The starting design was an 81-residue minibinder modelled against Altered inheritance of mitochondria protein 41 from Sordariomycetes fungi, using a target sequence that may cover only one domain. All structures and outcomes described here were computed, and none has been checked by measurement.

Target sequence: MASTISTQALRRLASSQPTRSAFRASSASTGLQISRLYSSETTQVPPLLAKLKGDLKTAMRAKDTARLGVLRAVISATNNAAKTSTPITTDVQLVQLLRKTARGNQEAAQEARAAGREDLIEKEETQIKIIDGYIAESGVGTLGKEEMQALVEKVISDAQSEGVDEKRLSGEVMKRLMAKGGPLEGKEVDRNELAQIAKELTK

Starting design: SEEIVEQYRELFQNLYADEPYESEEEIEEMFEDAVEYLEREFLEGGSEEGRRIYRELRRSVRRLVRNLERRFRRRMRRLRQ

Structure prediction before any mutation:
Amino acid sequence: MASTISTQALRRLASSQPTRSAFRASSASTGLQISRLYSSETTQVPPLLAKLKGDLKTAMRAKDTARLGVLRAVISATNNAAKTSTPITTDVQLVQLLRKTARGNQEAAQEARAAGREDLIEKEETQIKIIDGYIAESGVGTLGKEEMQALVEKVISDAQSEGVDEKRLSGEVMKRLMAKGGPLEGKEVDRNELAQIAKELTK
Amino acid sequence: SEEIVEQYRELFQNLYADEPYESEEEIEEMFEDAVEYLEREFLEGGSEEGRRIYRELRRSVRRLVRNLERRFRRRMRRLRQ
Repeated sequence: MASTISTQALRRLASSQPTRSAFRASSASTGLQISRLYSSETTQVPPLLAKLKGDLKTAMRAKDTARLGVLRAVISATNNAAKTSTPITTDVQLVQLLRKTARGNQEAAQEARAAGREDLIEKEETQIKIIDGYIAESGVGTLGKEEMQALVEKVISDAQSEGVDEKRLSGEVMKRLMAKGGPLEGKEVDRNELAQIAKELTK
Repeated sequence: SEEIVEQYRELFQNLYADEPYESEEEIEEMFEDAVEYLEREFLEGGSEEGRRIYRELRRSVRRLVRNLERRFRRRMRRLRQ
């Protein structure tokens, strides 16, 4: 009974004060990101995910429909992934999810274009722009084609100097590239393009 | 509709349940933000199904807020003593 009464009293008090934004500002630390202050150093929440959750709350208040659609879909996908054997626990994995989501938007835009629905094309392209913005802001290093080639060449050279048989070179190179703690650790990379580069350079 | 309710229940749990908070006022503000969003998402269309989903989700968020307030009060008592 007492806890129910105090909950109702708090809600009545809050709803009777129309300056909720001012109250929040006066009770918050100066310029501090609350999610950063609240995130303990022992949590395993990726920093980009924390930003996406904070931005979802902001978009809910601002009624930013396009951003809401993107953020809700991405955060729901992370929830679903947490129920599988492949949870998203790093910013690299989250950037990969963002790119997959943008490809889905591109496919939807192509379908909308075929149907002559310009309004749907614009909606999808706006969401792609939002997703690209998050990828750019992520701080996740993305390997370009030239960087991938240089890395693969180095791994090939190292394997050859260790006497790895030419017949097995391609497999050993891919094994070393994908190894935990290997040269790709913490980097986002197009795995299909990487595999193609490795195949070409080990012919 | 049960799938929609569960999706949003899970979303709010993910957004709010593990987040630390500095005051009961902050917890109540989060509740009001969530309710305002649910009103726009489900009540503006005027449908009976939307009203049903809104009521279910508002109830779920209220339970979450109550649990957060209890946890906060317990934490404050430990820190003061």

The binder laid its first two helices and the loop between them across a mostly helical patch of the target, where lysines and arginines surrounded a few hydrophobic side chains. On binder helix 1, Tyr8 lay against the target's Arg72 and hydrogen-bonded to it, Glu10 formed a salt bridge with Lys83, and Leu11 nestled among Leu56, Arg72 and Ile75. The binder's Asn14 hydrogen-bonded to Lys53 and Asn79, its Leu15 sat among Lys53, Leu56 and Lys57, and both Tyr16 and the loop residue Glu19 met Lys57.

On binder helix 2, Asp33 paired with the target's Arg61 and Glu41 with Arg72. The binder's Tyr37 covered Met60 and Leu68 while hydrogen-bonding to Arg72, and its Arg40 ran alongside Lys63 and reached the backbone of Met60. Each trial was made on the best design so far, called the template, beginning with this one.

In trial 1, the L15W variant was set against the template, and its predicted binding was inferior. The binder's Leu15 in helix 1 had fitted among the target's Lys53, Leu56 and Lys57, with a backbone hydrogen bond to Lys57. With tryptophan there, the binder could not be placed reliably. A large, rigid indole may be a poor match for a space that a compact leucine filled.

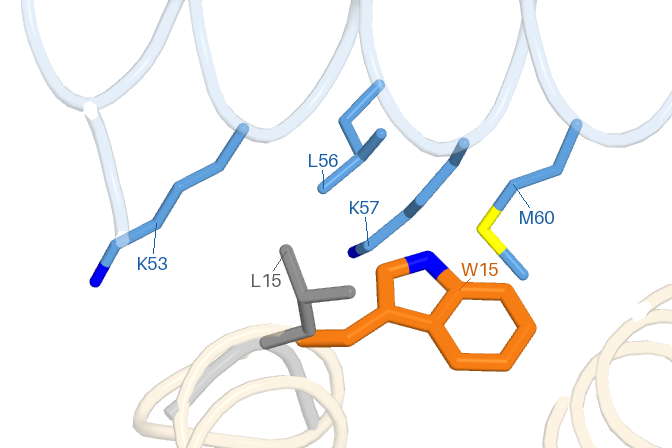
L15W overlaid on the template's pose near target Lys53, Leu56, Lys57 and Met60, with the old side chain gray, the new one orange and target residues blue. Throughout, dashed lines are the polar contacts of just the one model drawn; the text goes by what most predictions agree on, which may be fewer bonds.

Carrying E10K+L15D+E28W in trial 2, the modelled complex appeared far less stable than the template's, and its geometry was uncertain. In helix 1, E10K replaced the acidic partner of the target's Lys83 with a like charge, and L15D put a carboxylate where leucine had met Leu56. The binder's Glu28 in helix 2 had made no lasting contact. Charge repulsion and lost hydrophobic contact were both plausible costs, but they could not be separated.

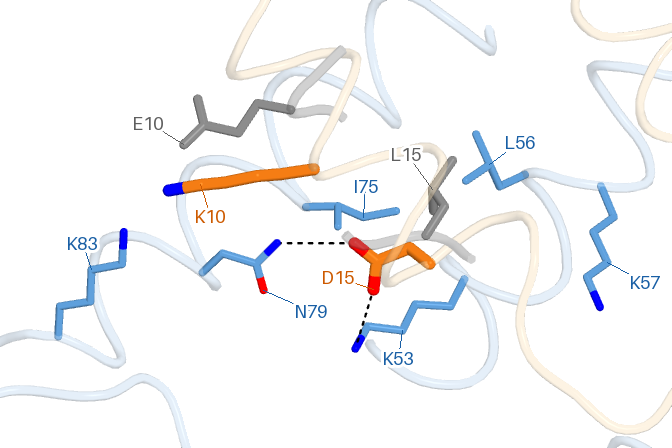
L15D and E10K with target Lys53, Leu56, Lys57, Ile75, Asn79 and Lys83.

For E28M in trial 3, predicted binding was about steady, and the template was retained. Neither glutamate nor methionine at this helix 2 position held a consistent contact with the target, which probably explained the tolerance. The binder shifted and its Leu15 lost the backbone hydrogen bond to the target's Lys57, with no clear net cost.

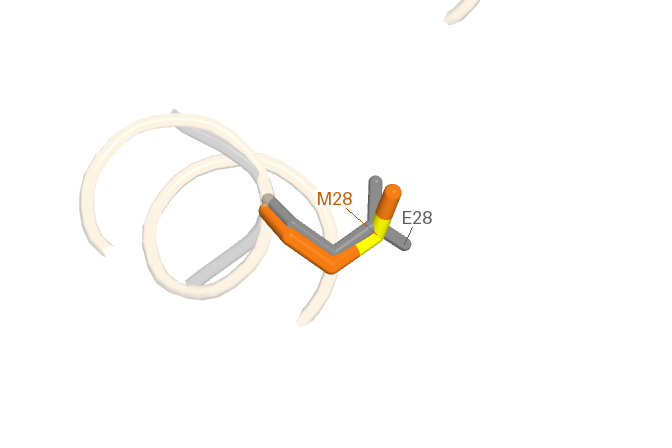
E28M with the old binder overlaid on the new pose and no target residue near enough to be drawn.

Had E22L been adopted in trial 4, the target would have been held far more weakly, according to the prediction. The binder's Glu22 lay in the loop and had no regular partner on the target, yet the leucine variant found no dependable placement. The contacts did not explain this. Removing an acid from a binder facing a basic surface might have mattered, as might a change in the loop's shape.

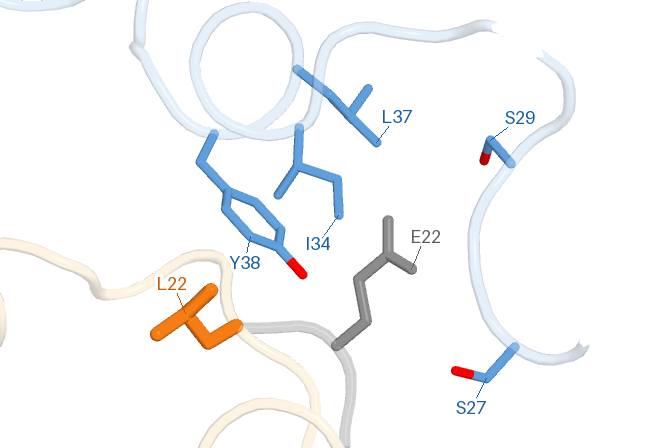
E22L overlaid on the template's pose, with target Ser27, Ser29, Ile34, Leu37 and Tyr38.

In trial 5, the Y37R variant was compared with the template, and its computed binding proved far inferior. The binder's Tyr37 in helix 2 had combined hydrophobic contact with the target's Met60 and Leu68 and a hydrogen bond to Arg72. The arginine variant had no well-defined binding mode. Arginine lacks the aromatic face suited to that hydrophobic patch, and it would probably have brought a positive charge close to Arg72.

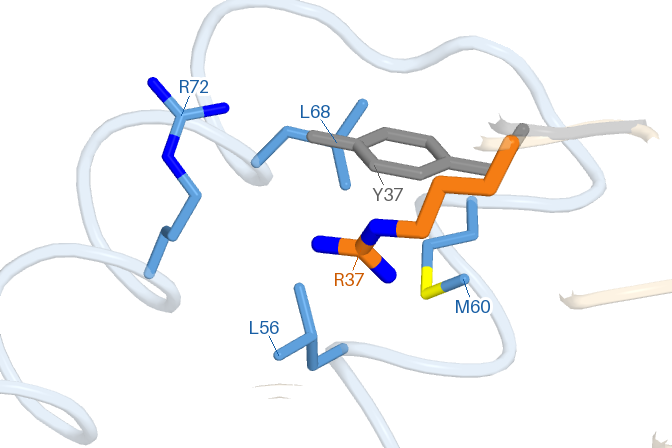
Y37R overlaid on the template's pose, with target Leu56, Met60, Leu68 and Arg72.

With E19L in trial 6, the predicted complex appeared less stable than the template's. The loop residue Glu19 had formed a salt bridge with the target's Lys57, which leucine cannot make. The variant's position on the target was unresolved, but loss of that charge pairing was the simplest inference.

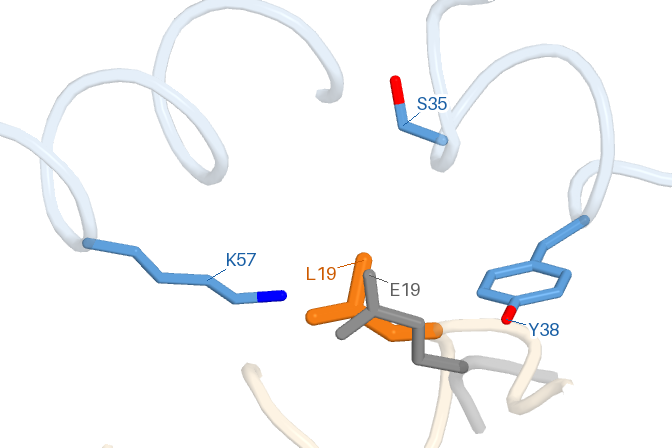
E19L overlaid on the template's pose, with target Ser35, Tyr38 and Lys57.

For L15W+D33N+Y37M in trial 7, predicted binding was lower, and the model gave no trustworthy arrangement. Besides enlarging binder position 15, the set neutralized Asp33, the helix 2 partner of the target's Arg61, and removed the ring and hydroxyl that Tyr37 had offered to Met60, Leu68 and Arg72. Since L15W had already been unfavorable alone, the result said little about the other substitutions.

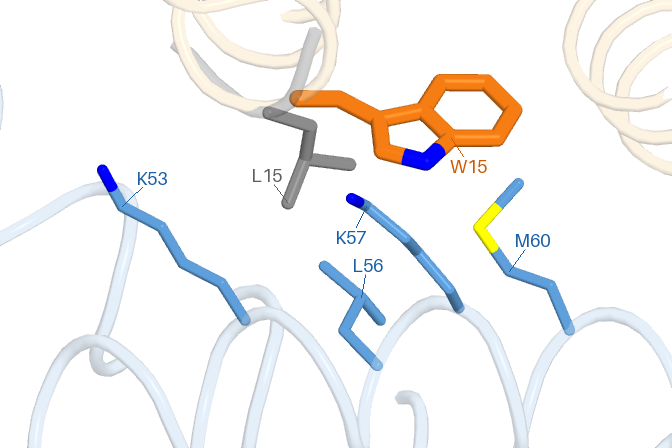
L15W from the combined variant overlaid on the template's pose, with target Lys53, Leu56, Lys57 and Met60.

Had L15R been adopted in trial 8, the target would be expected to be held far more weakly. No convincing complex emerged to replace leucine's contacts with the target's Lys53, Leu56 and Lys57. Arginine would have set a positive charge between those lysines. Together with the tryptophan and aspartate variants, this suggested a site that prefers a moderately sized, uncharged side chain, able to meet Leu56 and the hydrocarbon stems of the lysines.

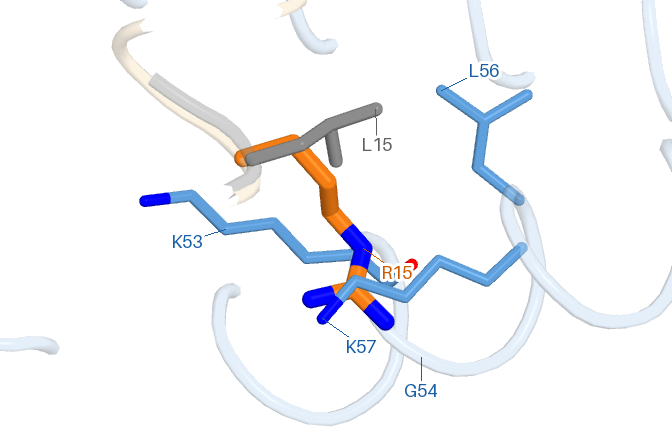
L15R overlaid on the template's pose, with target Lys53, Gly54, Leu56 and Lys57.

In trial 9, the E29Y variant was set against the template, and its modelled binding was far inferior. The binder's Glu29 in helix 2 had made no persistent contact, and the tyrosine variant could not be located with confidence, so the contacts offered no explanation. Loss of negative charge alone was an incomplete account, because removing the neighboring Glu28 had been tolerated.

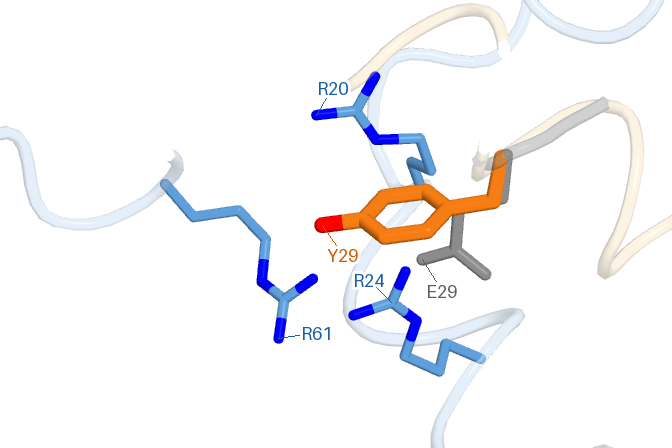
E29Y overlaid on the template's pose, with target Arg20, Arg24 and Arg61.

Carrying R40F in trial 10, the modelled complex appeared far more stable than the template's. The binder's Arg40 in helix 2 had hydrogen-bonded to the backbone of the target's Met60, but had also held its positive charge near Lys63. Phenylalanine gave up the hydrogen bond and still rested against Lys63, now without the repulsion. The binder shifted, bringing its Leu15 into contact with Met60. Relief of the charge conflict and the added hydrophobic contact probably outweighed the lost bond. This variant became the template.

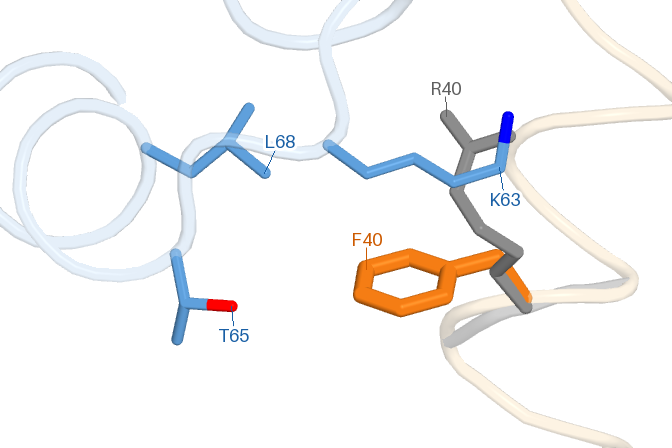
R40F with the old binder overlaid on the new pose, near target Lys63, Thr65 and Leu68.

For Y16M in trial 11, computed binding was roughly level with that of the new template, which stayed in place. The binder's Tyr16 in helix 1 had leaned on the target's Lys57, whereas methionine kept no regular contact and the binder took up a different pose. The tyrosine contact therefore seemed dispensable, although the rearrangement may have compensated for its loss.

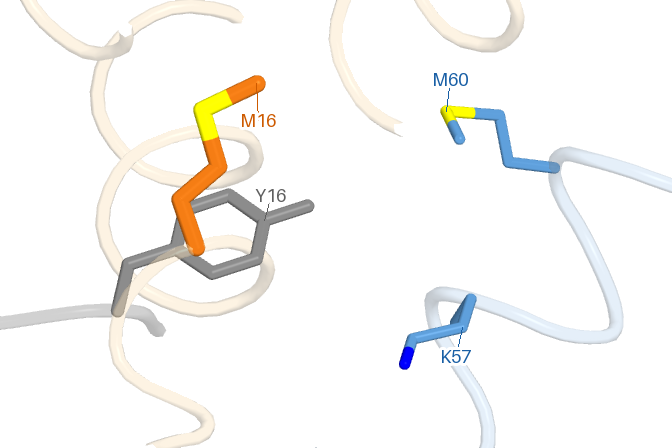
Y16M with target Lys57 and Met60.

Had D33E been adopted in trial 12, the predicted hold on the target would have been weaker. In this template, the binder's Asp33 in helix 2 touched the target's Arg61 without forming a salt bridge. The longer glutamate kept the contact and made the bridge, but the binder moved and its Leu15 parted from Met60. The extra reach may have bought an ion pair at the expense of the fit elsewhere.

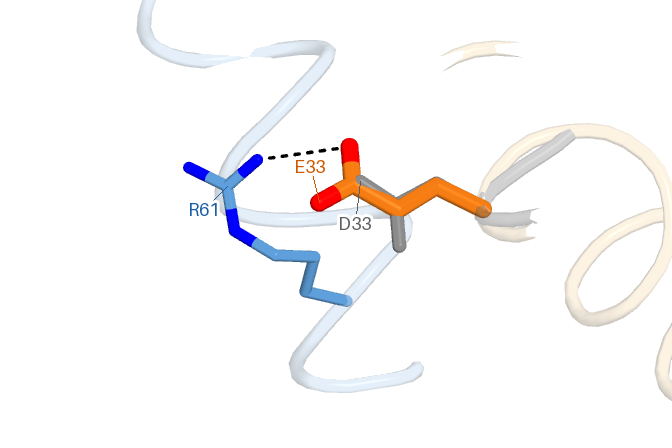
D33E with the old binder overlaid on the new pose, beside target Arg61.

In trial 13, the L11F+F40R+E41F variant was compared with the template, and its predicted binding was far inferior, with no reliable placement. L11F enlarged the helix 1 side chain lodged among the target's Leu56, Arg72 and Ile75. In helix 2, F40R restored the positive charge by Lys63, and E41F removed a salt bridge to Arg72. Reversing R40F probably contributed, but the share of each substitution was unknown.

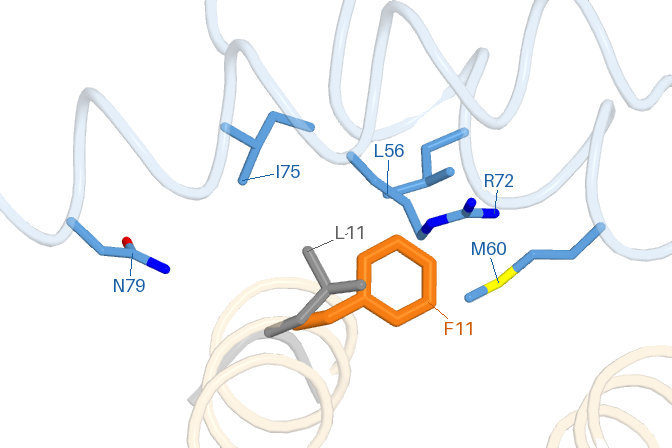
L11F overlaid on the template's pose, with target Leu56, Met60, Arg72, Ile75 and Asn79.

With E10K+Y16W+E19Q in trial 14, the computed complex appeared far less stable than the template's, and the binding mode was left undetermined. The set removed the binder's acidic partners for the target's Lys83 and Lys57, turning the first into a like charge, and enlarged the ring beside Lys57. Poorer charge complementarity was a reasonable inference, consistent with E19L, though no single substitution could be blamed.

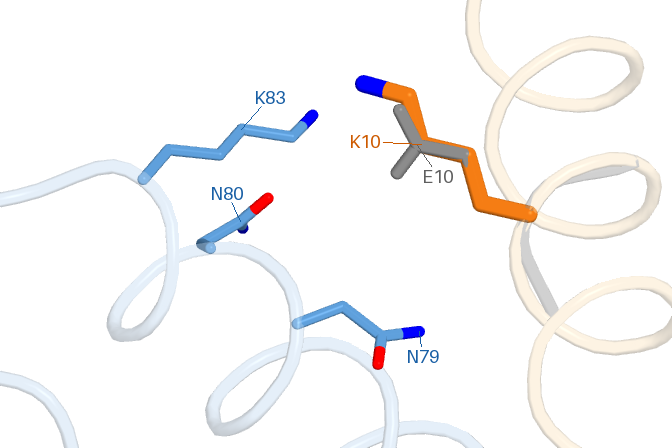
E10K overlaid on the template's pose, with target Asn79, Asn80 and Lys83.

For L15Y+E19S+E41V in trial 15, predicted binding was far lower. The binder settled in a different pose, where its Tyr15 still met the target's Leu56, Lys57 and Met60 but no longer Lys53. The binder's Ser19 had no stable partner in place of the salt bridge to Lys57, and its Val41 only grazed Thr65 instead of pairing with Arg72. The lost ion pairs and the bulkier ring at position 15 could each have played a part.

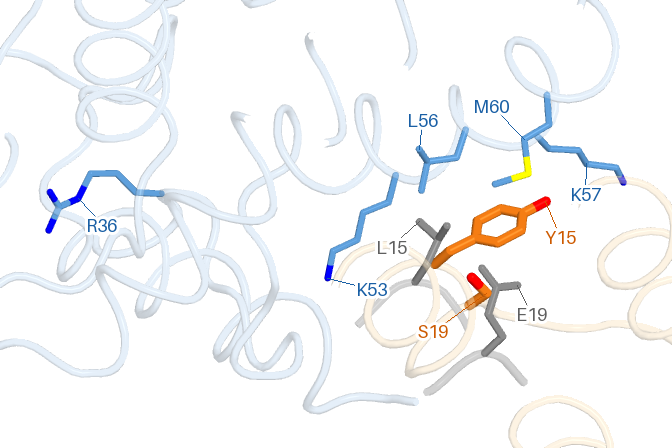
L15Y and E19S with target Arg36, Lys53, Leu56, Lys57 and Met60.

Had L11F+Y16F+F40E been adopted in trial 16, the expected hold on the target would have been far weaker. The model could not settle on a position for this variant. L11F again added bulk near the target's Leu56, Arg72 and Ile75, Y16F removed a hydroxyl from the ring by Lys57, and F40E exchanged the aromatic contact with Lys63 for an acid. A charge that might complement Lys63 was not enough in this combination, though crowding at binder position 11 could have masked any benefit.

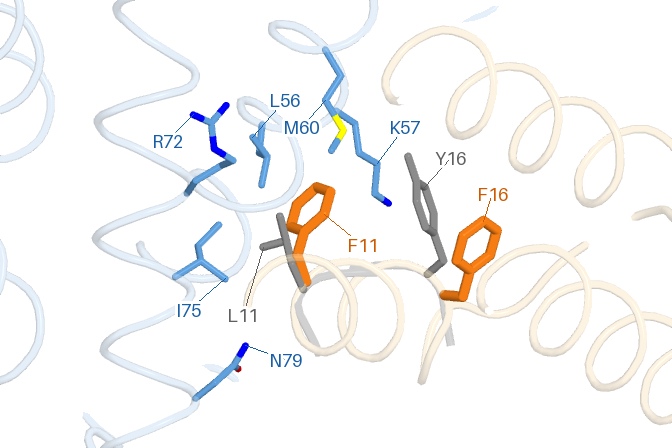
L11F and Y16F overlaid on the template's pose, with target Leu56, Lys57, Met60, Arg72, Ile75 and Asn79.

In trial 17, the N14S+M30A+E36D variant was set against the template, and its predicted binding was superior. In helix 1, the binder's Asn14 had engaged the target's Lys53 and Asn79, while the smaller serine left Asn79 and hydrogen-bonded to Lys53, including through the backbone. In helix 2, Glu36 had only brushed Lys63, whereas aspartate formed a salt bridge with it. Neither methionine nor alanine at position 30 had a steady partner. The binder shifted and its Leu15 lost touch with Met60, so that contact was evidently not essential. The new polar contacts might explain the gain, but none was tested alone. All three substitutions were carried forward.

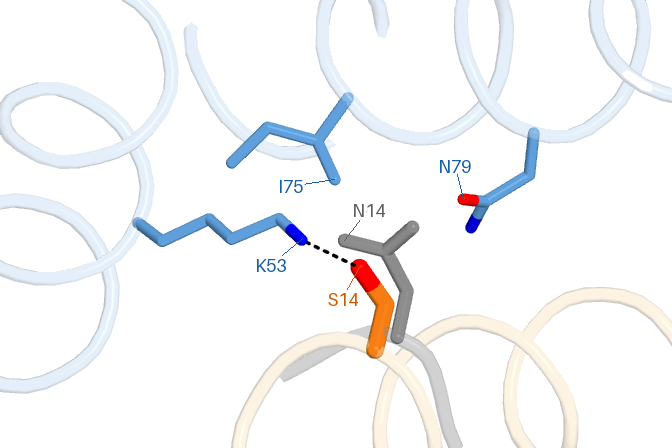
N14S with target Lys53, Ile75 and Asn79.

The best design overall thus carried N14S+M30A+E36D+R40F and was predicted to bind far better than the starting design. Its interface was modelled with confidence and retained most of the original contacts, with the binder's Phe12 now resting on the target's Met60.

Final design: SEEIVEQYRELFQSLYADEPYESEEEIEEAFEDAVDYLEFEFLEGGSEEGRRIYRELRRSVRRLVRNLERRFRRRMRRLRQ

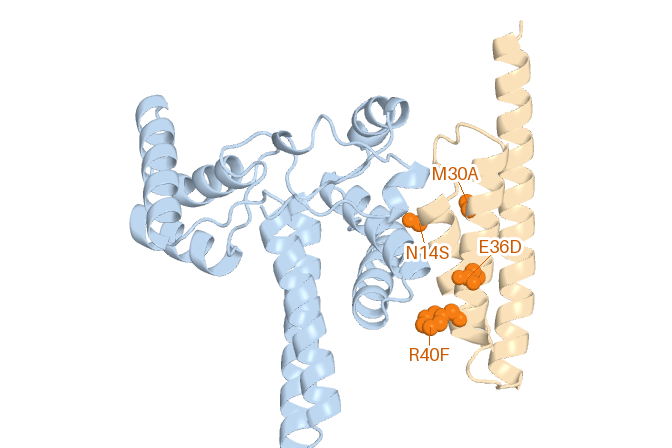
The whole final complex, with the target pale blue, the binder pale orange and the side chains that differ from the start as orange spheres.

For this target, the predictions favored a binder with a close-fitting hydrophobic center and acidic groups facing the surrounding lysines and arginines. The center used binder Leu11 and Leu15 against the target's Leu56 and its neighbors, and Tyr37 across Met60 and Leu68 with a hydrogen bond to Arg72. Binder Tyr8 and Phe12 added contacts but were never varied, while positions 16 and 28 tolerated methionine. The clearest gain came from the neutral ring of Phe40 beside the target's Lys63.

Around that center, the favored design paired binder Glu10 with Lys83, Glu19 with Lys57, Asp33 with Arg61, Asp36 with Lys63 and Glu41 with Arg72, and used Ser14 to hydrogen-bond to Lys53. Of these, only Glu19 and Asp33 were tested singly, with aspartate preferred to glutamate at position 33. The predictions argued against arginine at binder positions 15, 37 and 40, against large rings at 15 and possibly 11, and against trading Glu19, Glu22 or Glu29 for the uncharged side chains tried, even though Glu22 and Glu29 had no steady contact with the target.